# Designing a minibinder against hydrogenase maturation protease

The starting design is a 69-residue minibinder that rests a helix and part of a sheet against hydrogenase maturation protease.

Target sequence: MKKVLLCVGNELRGDDGVAIALGRLVEEQMPEWSVFFGYDTPESEFGKLRELAPDVIVVADAMSGFKEGEIEFLDLSDERTYLYSTHNLPTPILISYLRGICSKTIFLGISVLLENVLHFSEGLSQGASDSAFVALGRIKELDGMLKG

Starting binder: PPRSEVAPSKAPVLMEMARDLGWKLSPPEVVEDDGEEYDQLTYENDELSLVVILEDGSGKPYRVYYQAN

Predicted structure:
Amino acid sequence: MKKVLLCVGNELRGDDGVAIALGRLVEEQMPEWSVFFGYDTPESEFGKLRELAPDVIVVADAMSGFKEGEIEFLDLSDERTYLYSTHNLPTPILISYLRGICSKTIFLGISVLLENVLHFSEGLSQGASDSAFVALGRIKELDGMLKG
Amino acid sequence: PPRSEVAPSKAPVLMEMARDLGWKLSPPEVVEDDGEEYDQLTYENDELSLVVILEDGSGKPYRVYYQAN
């Protein structure tokens, strides 16, 4: 089974880097997963993803308008996927496009505080750093379900 | 349904993705904002509409948003 984590976000915009941090943890701890760092241009990875032909793609991104620390595998009909739209591709459009490459494409939303994304800054807040570790746990849970 | 704003600079890639996905493009419309006229393109499927608003003449993206249908 070819499992992919596609990480979206910008480390120079504070907590908008939370999914990038998750990707580094997955690379370190879950070597059976292929981690793609899409940053602000996840579309640049589409060609590589088509060549790999993965069985599962998890797309991880920061989201806002929710309680900090909320981490969910979200349905595209969920209102939460529509609330974060500052500079990345719209999540429902990105997921729809990726489902043409891999039918099992899933969104993992990592809630951050909006004020921690709006300014150029380096590094994650403590809350976002903690959320990256919680998100790693959610990836491990999904990985166990995929084996079963 | 609420509109979700997208950076206008993403218009070219989003239009390409919508075309590749086979979304329906409605006939272009002329719309007005603050007394100025713009061209509006709407790409949609059963679930979503992607709306691209272009400056008249230049075709430069002025506003991009999406919403649930």

The binder's helix runs from Lys10, paired with target Glu43, to Asp20 and Leu21, against target Tyr97. In between, it covers target Leu89, Pro90 and Ile93, while the sheet meets target Tyr82 and Pro92. All structures and binding effects here are computed, not measured. Each variant modifies the incumbent, the best design so far, and is compared with it.

## 1. Val6Leu/Leu48Ile

What follows from these two hydrophobic swaps in the strands?

Prediction: Affinity decreases sharply. In the incumbent, Val6 touches target Pro90, and Leu48 meets target Tyr82 and Pro92. The variant cannot be placed reliably, and either mutation could be responsible.

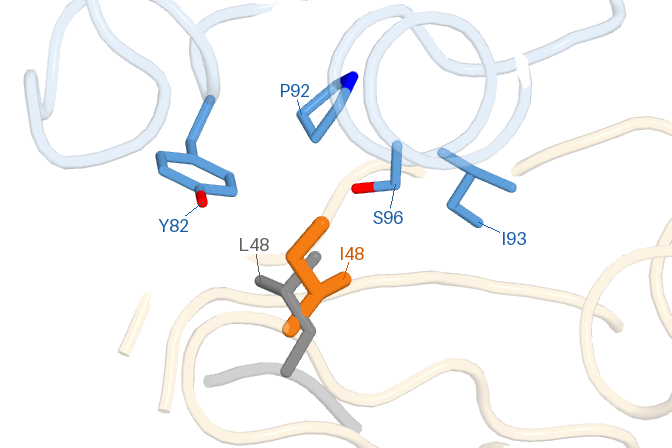
Leu48Ile beside target Tyr82, Pro92 and Ile93, with the old side chain gray, the new orange and target residues blue. Only one of the repeated predictions is pictured each time, with dashes for its possible hydrogen bonds; the text counts only contacts that most of the models share.

## 2. Ser4Ala/Asp20Glu

How does the binder take losing a strand hydroxyl and lengthening a helix acid?

Prediction: Affinity is essentially unchanged. Ala4 gives up serine's hydrogen bond to the backbone of target Tyr82, suggesting that bond is dispensable. Glu20 preserves aspartate's hydrogen bond and packing with target Tyr97.

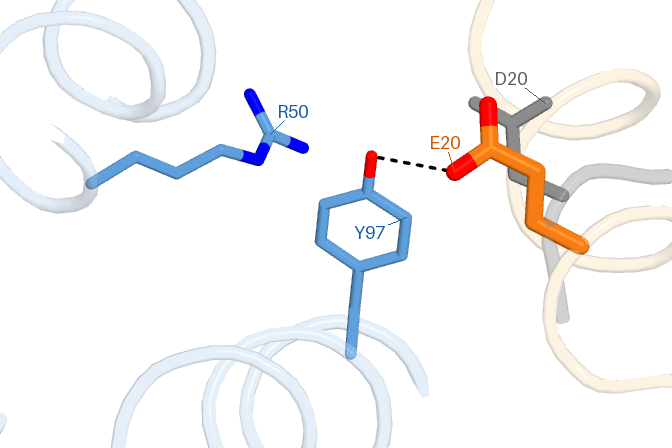
Asp20Glu with target Arg50 and Tyr97.

## 3. Met17Gln

Can the helix trade methionine for a similarly sized amide?

Prediction: The mutation is computed to be strongly unfavorable, leaving no dependable binding mode. Met17 nestles among target Phe46, Leu89, Ile93 and Tyr97, a greasy patch that probably cannot satisfy glutamine's polar end.

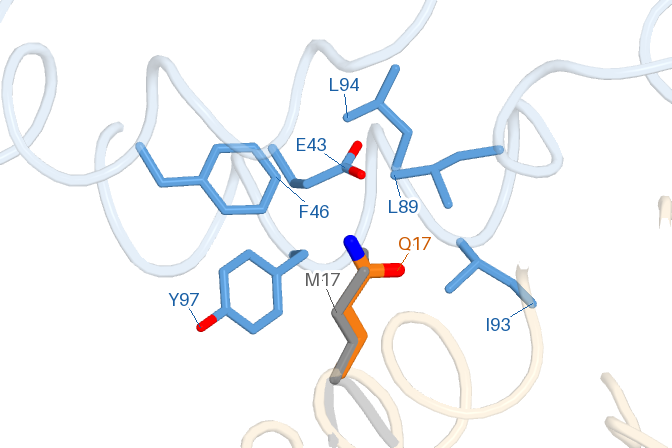
Met17Gln, laid onto the earlier design's pose, among target Phe46, Leu89, Ile93 and Tyr97.

## 4. Val6Ile/Lys10Arg

What happens with larger residues of the same character?

Prediction: The variant scores level with the incumbent. Ile6 retains target Pro90, Arg10 keeps the salt bridge to target Glu43, and both reach target Asn88. Those gains may offset losses, including lysine's contacts with target Asp40 and Leu89.

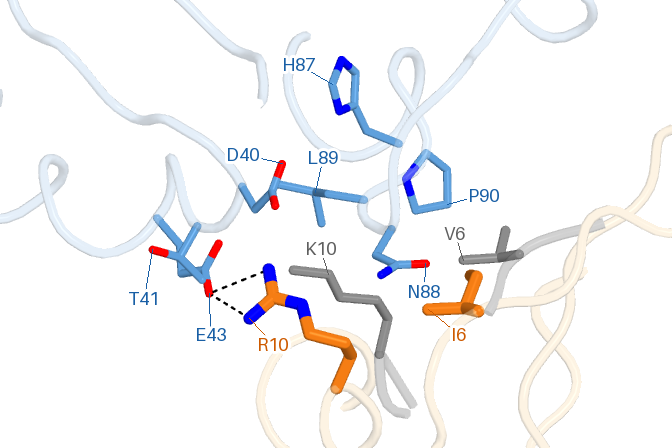
Lys10Arg and Val6Ile near target Asp40, Glu43, Asn88 and Pro90.

## 5. Tyr66Phe

Does this strand residue's hydroxyl matter?

Prediction: Affinity drops steeply without it, and the binder's placement becomes uncertain. Tyr66 lies against target Tyr82, Pro90 and Pro92 with no hydrogen bond to them, so its contacts do not explain the drop.

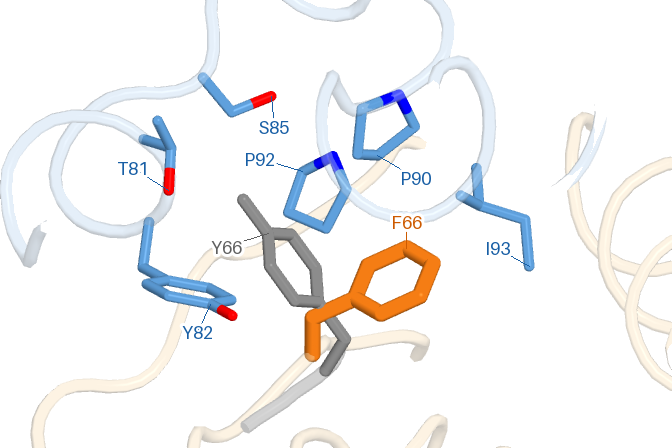
Tyr66Phe beside target Tyr82, Pro90 and Pro92.

## 6. Glu5Lys/Ala7Met

How do a charge reversal and a longer loop residue fare?

Prediction: The variant scores far below the incumbent and has no trustworthy docked structure. Glu5 makes no lasting target contact, while Ala7 grazes target Thr86 and His87. Methionine may crowd that loop, though the charge reversal could also contribute.

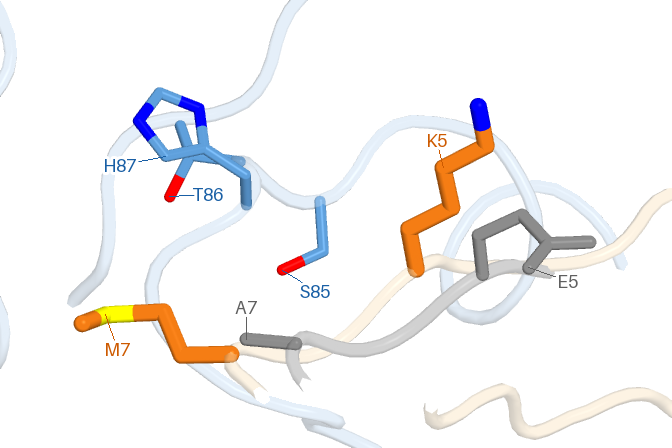
Ala7Met and Glu5Lys near target Ser85, Thr86 and His87.

## 7. Trp23Phe/Val52Phe

What comes of phenylalanine in both a loop and a strand?

Prediction: Affinity increases, and this variant becomes the incumbent. Phe23 meets target Ile93 as tryptophan did, while position 52 stays off the interface. Binder Leu21 and Leu48 now reach target Ile93 too, and binder Ala68 reaches target Tyr82, though Leu48 leaves target Pro92. The smaller ring may let its neighbors settle closer.

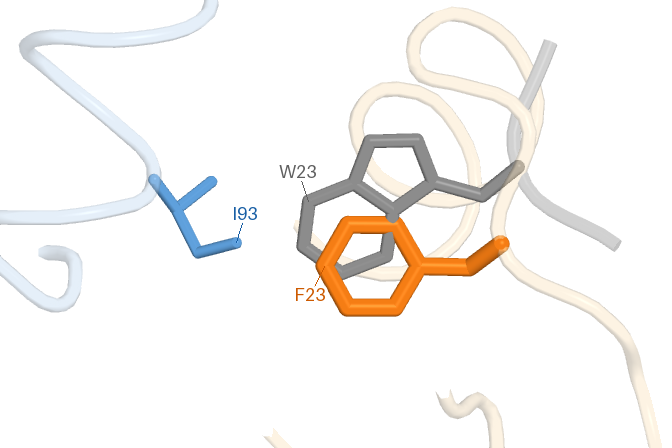
Trp23Phe against target Ile93.

## 8. Glu37Arg

Does reversing this strand's charge make a difference?

Prediction: Affinity holds about steady, so the incumbent stays. Neither side chain engages the target, which probably explains the indifference.

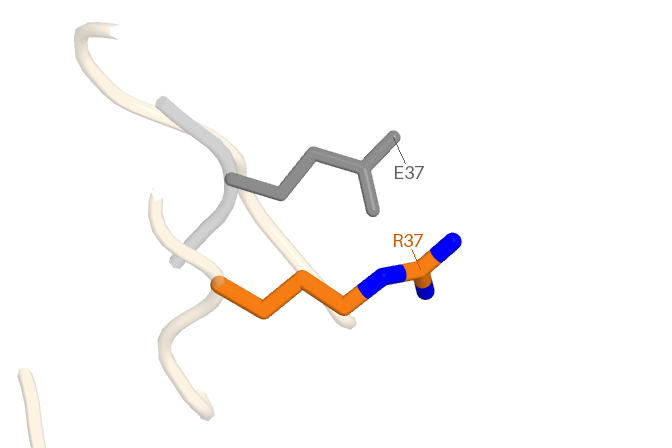
Glu37Arg, with no target residue close enough to draw.

## 9. Phe23Trp/Glu37Arg

What if tryptophan returns alongside that charge reversal?

Prediction: The variant scores below the incumbent. Trp23 still touches target Ile93, but the contacts gained in variant 7 disappear. Since Glu37Arg alone is neutral, the larger ring is the likely cause.

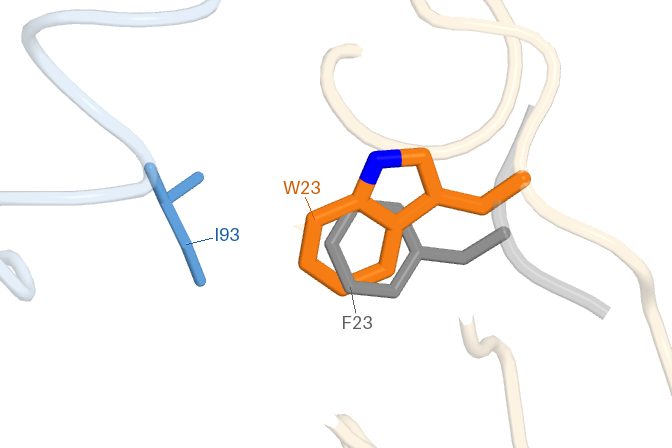
Phe23Trp beside target Ile93.

## 10. Lys10Tyr/Phe23Ala

How does adding a ring to the helix and removing one from the loop work out?

Prediction: The pair is computed to be highly unfavorable, with no reliable complex. Tyrosine cannot reproduce Lys10's salt bridge to target Glu43, and alanine offers target Ile93 much less surface than Phe23. Either loss could matter.

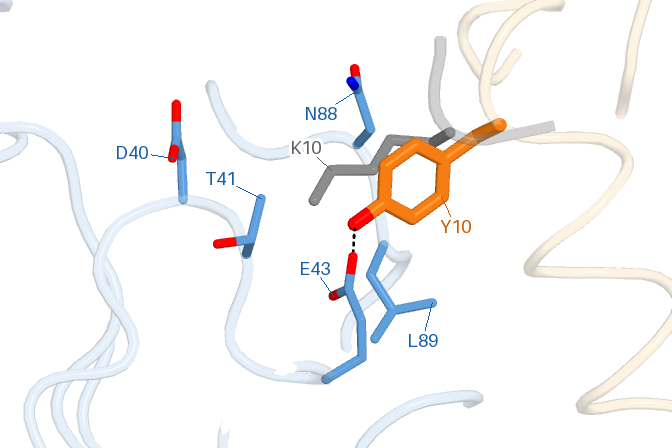
Lys10Tyr near target Asp40, Glu43 and Leu89.

## 11. Leu21Ser/Tyr66Met

What do a small polar helix residue and a flexible strand residue bring?

Prediction: Affinity decreases greatly, and the docking is unresolved. Leu21 covers target Ile93, Ser96 and Tyr97, while Tyr66 covers target Tyr82 and Pro90. Both replacements plausibly weaken this packing.

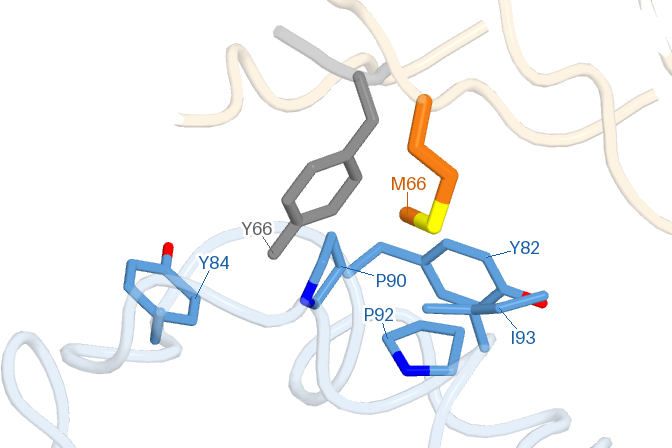
Tyr66Met among target Tyr82, Pro90, Pro92 and Ile93.

## 12. Leu48Val/Ala68Gly

What is the effect of trimming two sheet residues?

Prediction: The variant scores above the incumbent and replaces it. Both positions let go of target Tyr82, and position 48 also leaves target Ile93. Binder Pro1 now meets target Tyr82, and binder Tyr66 adds target Pro92 and Ile93, although binder Ser4 loses its hydrogen bond. Less bulk may allow better seating, but neither mutation can be credited separately.

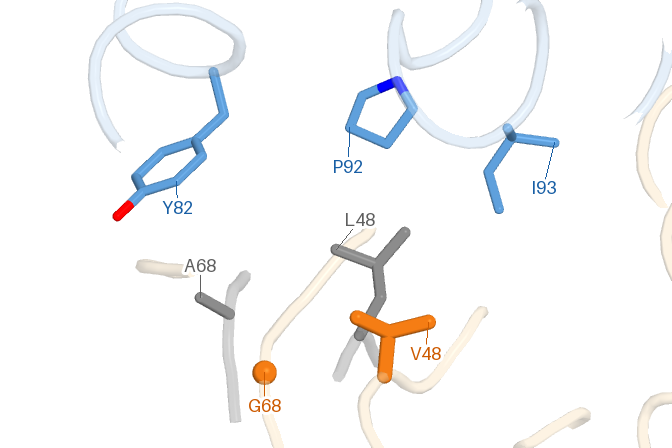
Leu48Val and Ala68Gly near target Tyr82, Pro92 and Ile93.

## 13. Leu14Val/Leu21Glu

Can one helix leucine shrink while another becomes charged?

Prediction: Affinity falls a long way, and no clear binding arrangement emerges. Valine may fall short of target Leu89 and Pro90, which Leu14 touches. Glutamate puts a charge where Leu21 lies against target Ser96 and Tyr97.

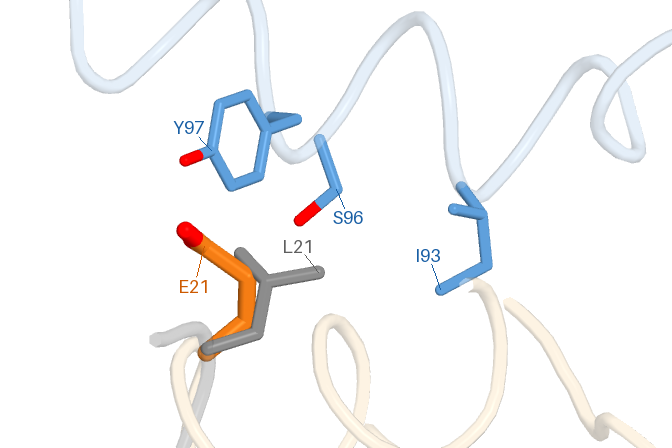
Leu21Glu beside target Ile93, Ser96 and Tyr97.

## 14. Phe23Trp/Asp39Arg

How does tryptophan fare with a different strand charge reversal?

Prediction: This variant scores far below the incumbent. The binder shifts, with Trp23 meeting target Ser96 and Tyr97 instead of Ile93. Binder Pro1 loses target Tyr82, and binder Ala7 loses its backbone hydrogen bond to target His87. The result echoes variant 9, though Arg39, off the interface, may contribute indirectly.

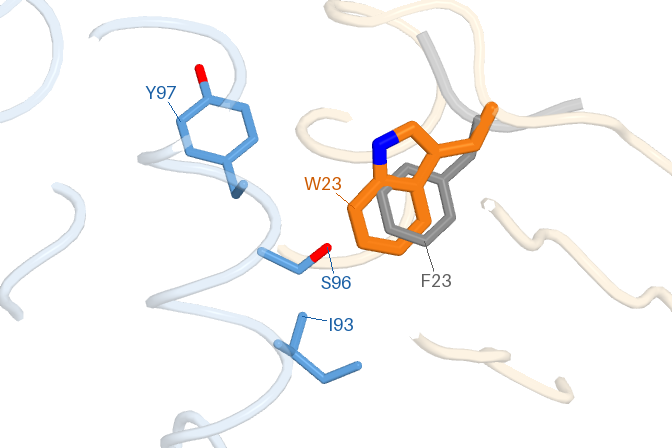
Phe23Trp, with the old binder laid onto the new pose, near target Ile93, Ser96 and Tyr97.

## 15. Ala18Leu

What does a larger hydrophobic residue do at this helix position?

Prediction: The mutation is computed to be favorable and is carried forward. Alanine makes no persistent target contact, whereas leucine reaches target Ile93. Burying more nonpolar surface apparently outweighs binder Tyr66's loss of target Pro92.

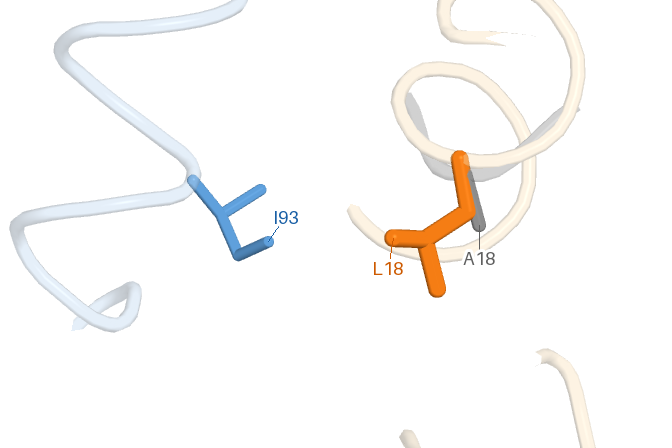
Ala18Leu next to target Ile93.

## 16. Glu5Trp/Met17Phe

How are aromatic residues received at these strand and helix positions?

Prediction: Affinity decreases markedly, leaving the binder's position in doubt. Glu5 only brushes target His87, but Met17 fits among target Phe46, Leu89 and Tyr97. A rigid ring may suit that space poorly, though Trp5 could share the blame.

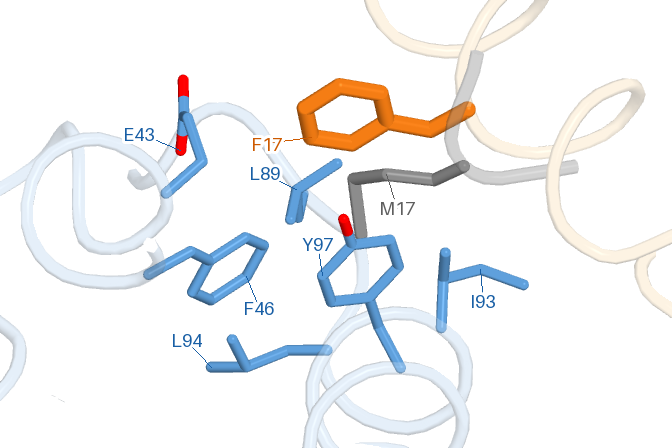
Met17Phe among target Phe46, Leu89, Ile93 and Tyr97.

## 17. Pro1Lys/Tyr66Phe

What happens when a terminal lysine accompanies removal of the tyrosine hydroxyl?

Prediction: The variant scores below the incumbent. Lys1 abandons proline's contact with target Tyr82, a possible cause. Phe66 keeps tyrosine's partners and adds target Pro92, so packing again reveals no fault with it, despite variant 5.

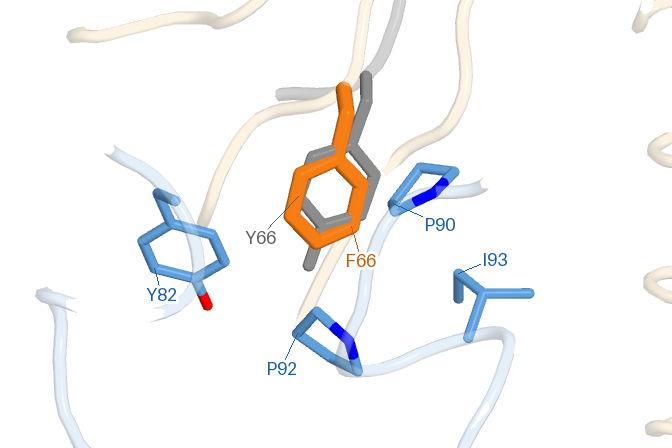
Tyr66Phe with target Tyr82, Pro90, Pro92 and Ile93.

## 18. Ala7Glu/Leu18Ile

What results from an acid in the loop and a leucine isomer in the helix?

Prediction: The combination is computed to be very unfavorable. Glu7 loses alanine's backbone hydrogen bond and packing with target His87, merely skimming target Asn88. Ile18 still meets target Ile93, but binder Asp20 releases target Tyr97 and binder Tyr66 releases target Ile93. Either mutation could disturb the fit.

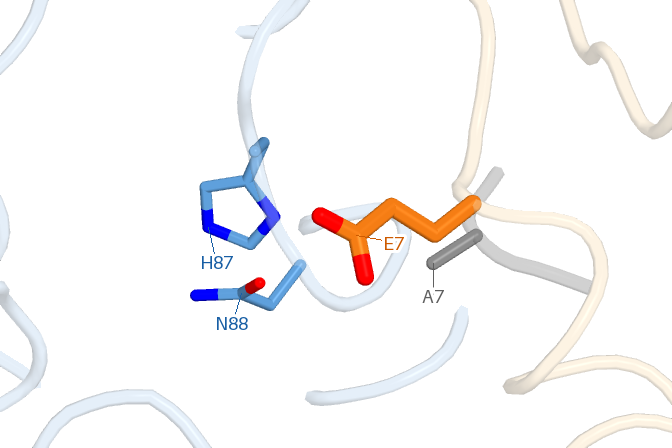
Ala7Glu near target His87 and Asn88.

## What this target wants from a binder

The best design is variant 15, carrying Ala18Leu/Trp23Phe/Leu48Val/Val52Phe/Ala68Gly. Its predicted affinity is far above the starting design's, and its interface is modelled with confidence.

Final binder: PPRSEVAPSKAPVLMEMLRDLGFKLSPPEVVEDDGEEYDQLTYENDEVSLVFILEDGSGKPYRVYYQGN

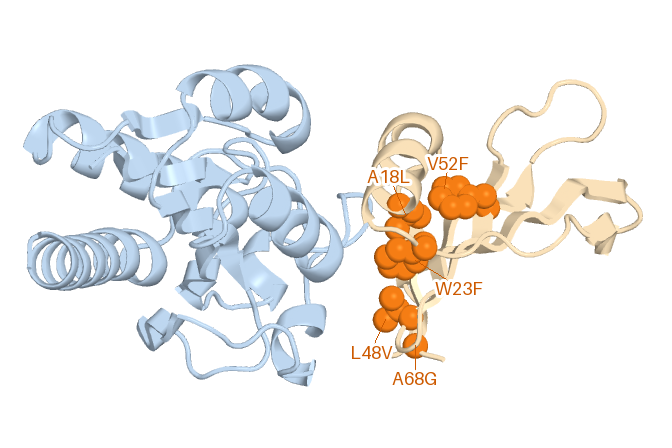
The final complex, with the target pale blue, the binder pale orange and side chains that differ from the start as orange spheres.

The predictions favor a hydrophobic center. Binder Leu18, Phe23, Leu50 and Tyr66 gather around target Ile93, with Tyr66 also covering target Tyr82 and Pro90. Flexible, nonpolar Met17 suits target Phe46, Leu89 and Tyr97, flanked by binder Leu14 and Leu21.

At the edges, they favor a positive residue at binder position 10 for target Glu43, an acid at 20 for target Tyr97, and alanine at 7, whose backbone bonds to target His87. Small residues at binder positions 48 and 68 do well together.

The clearest things to avoid in the binder are glutamine at 17, tryptophan at 23 and replacing Tyr66. Polar residues at 21 and larger ones at 7 also look unfavorable, although that evidence comes only from paired mutations.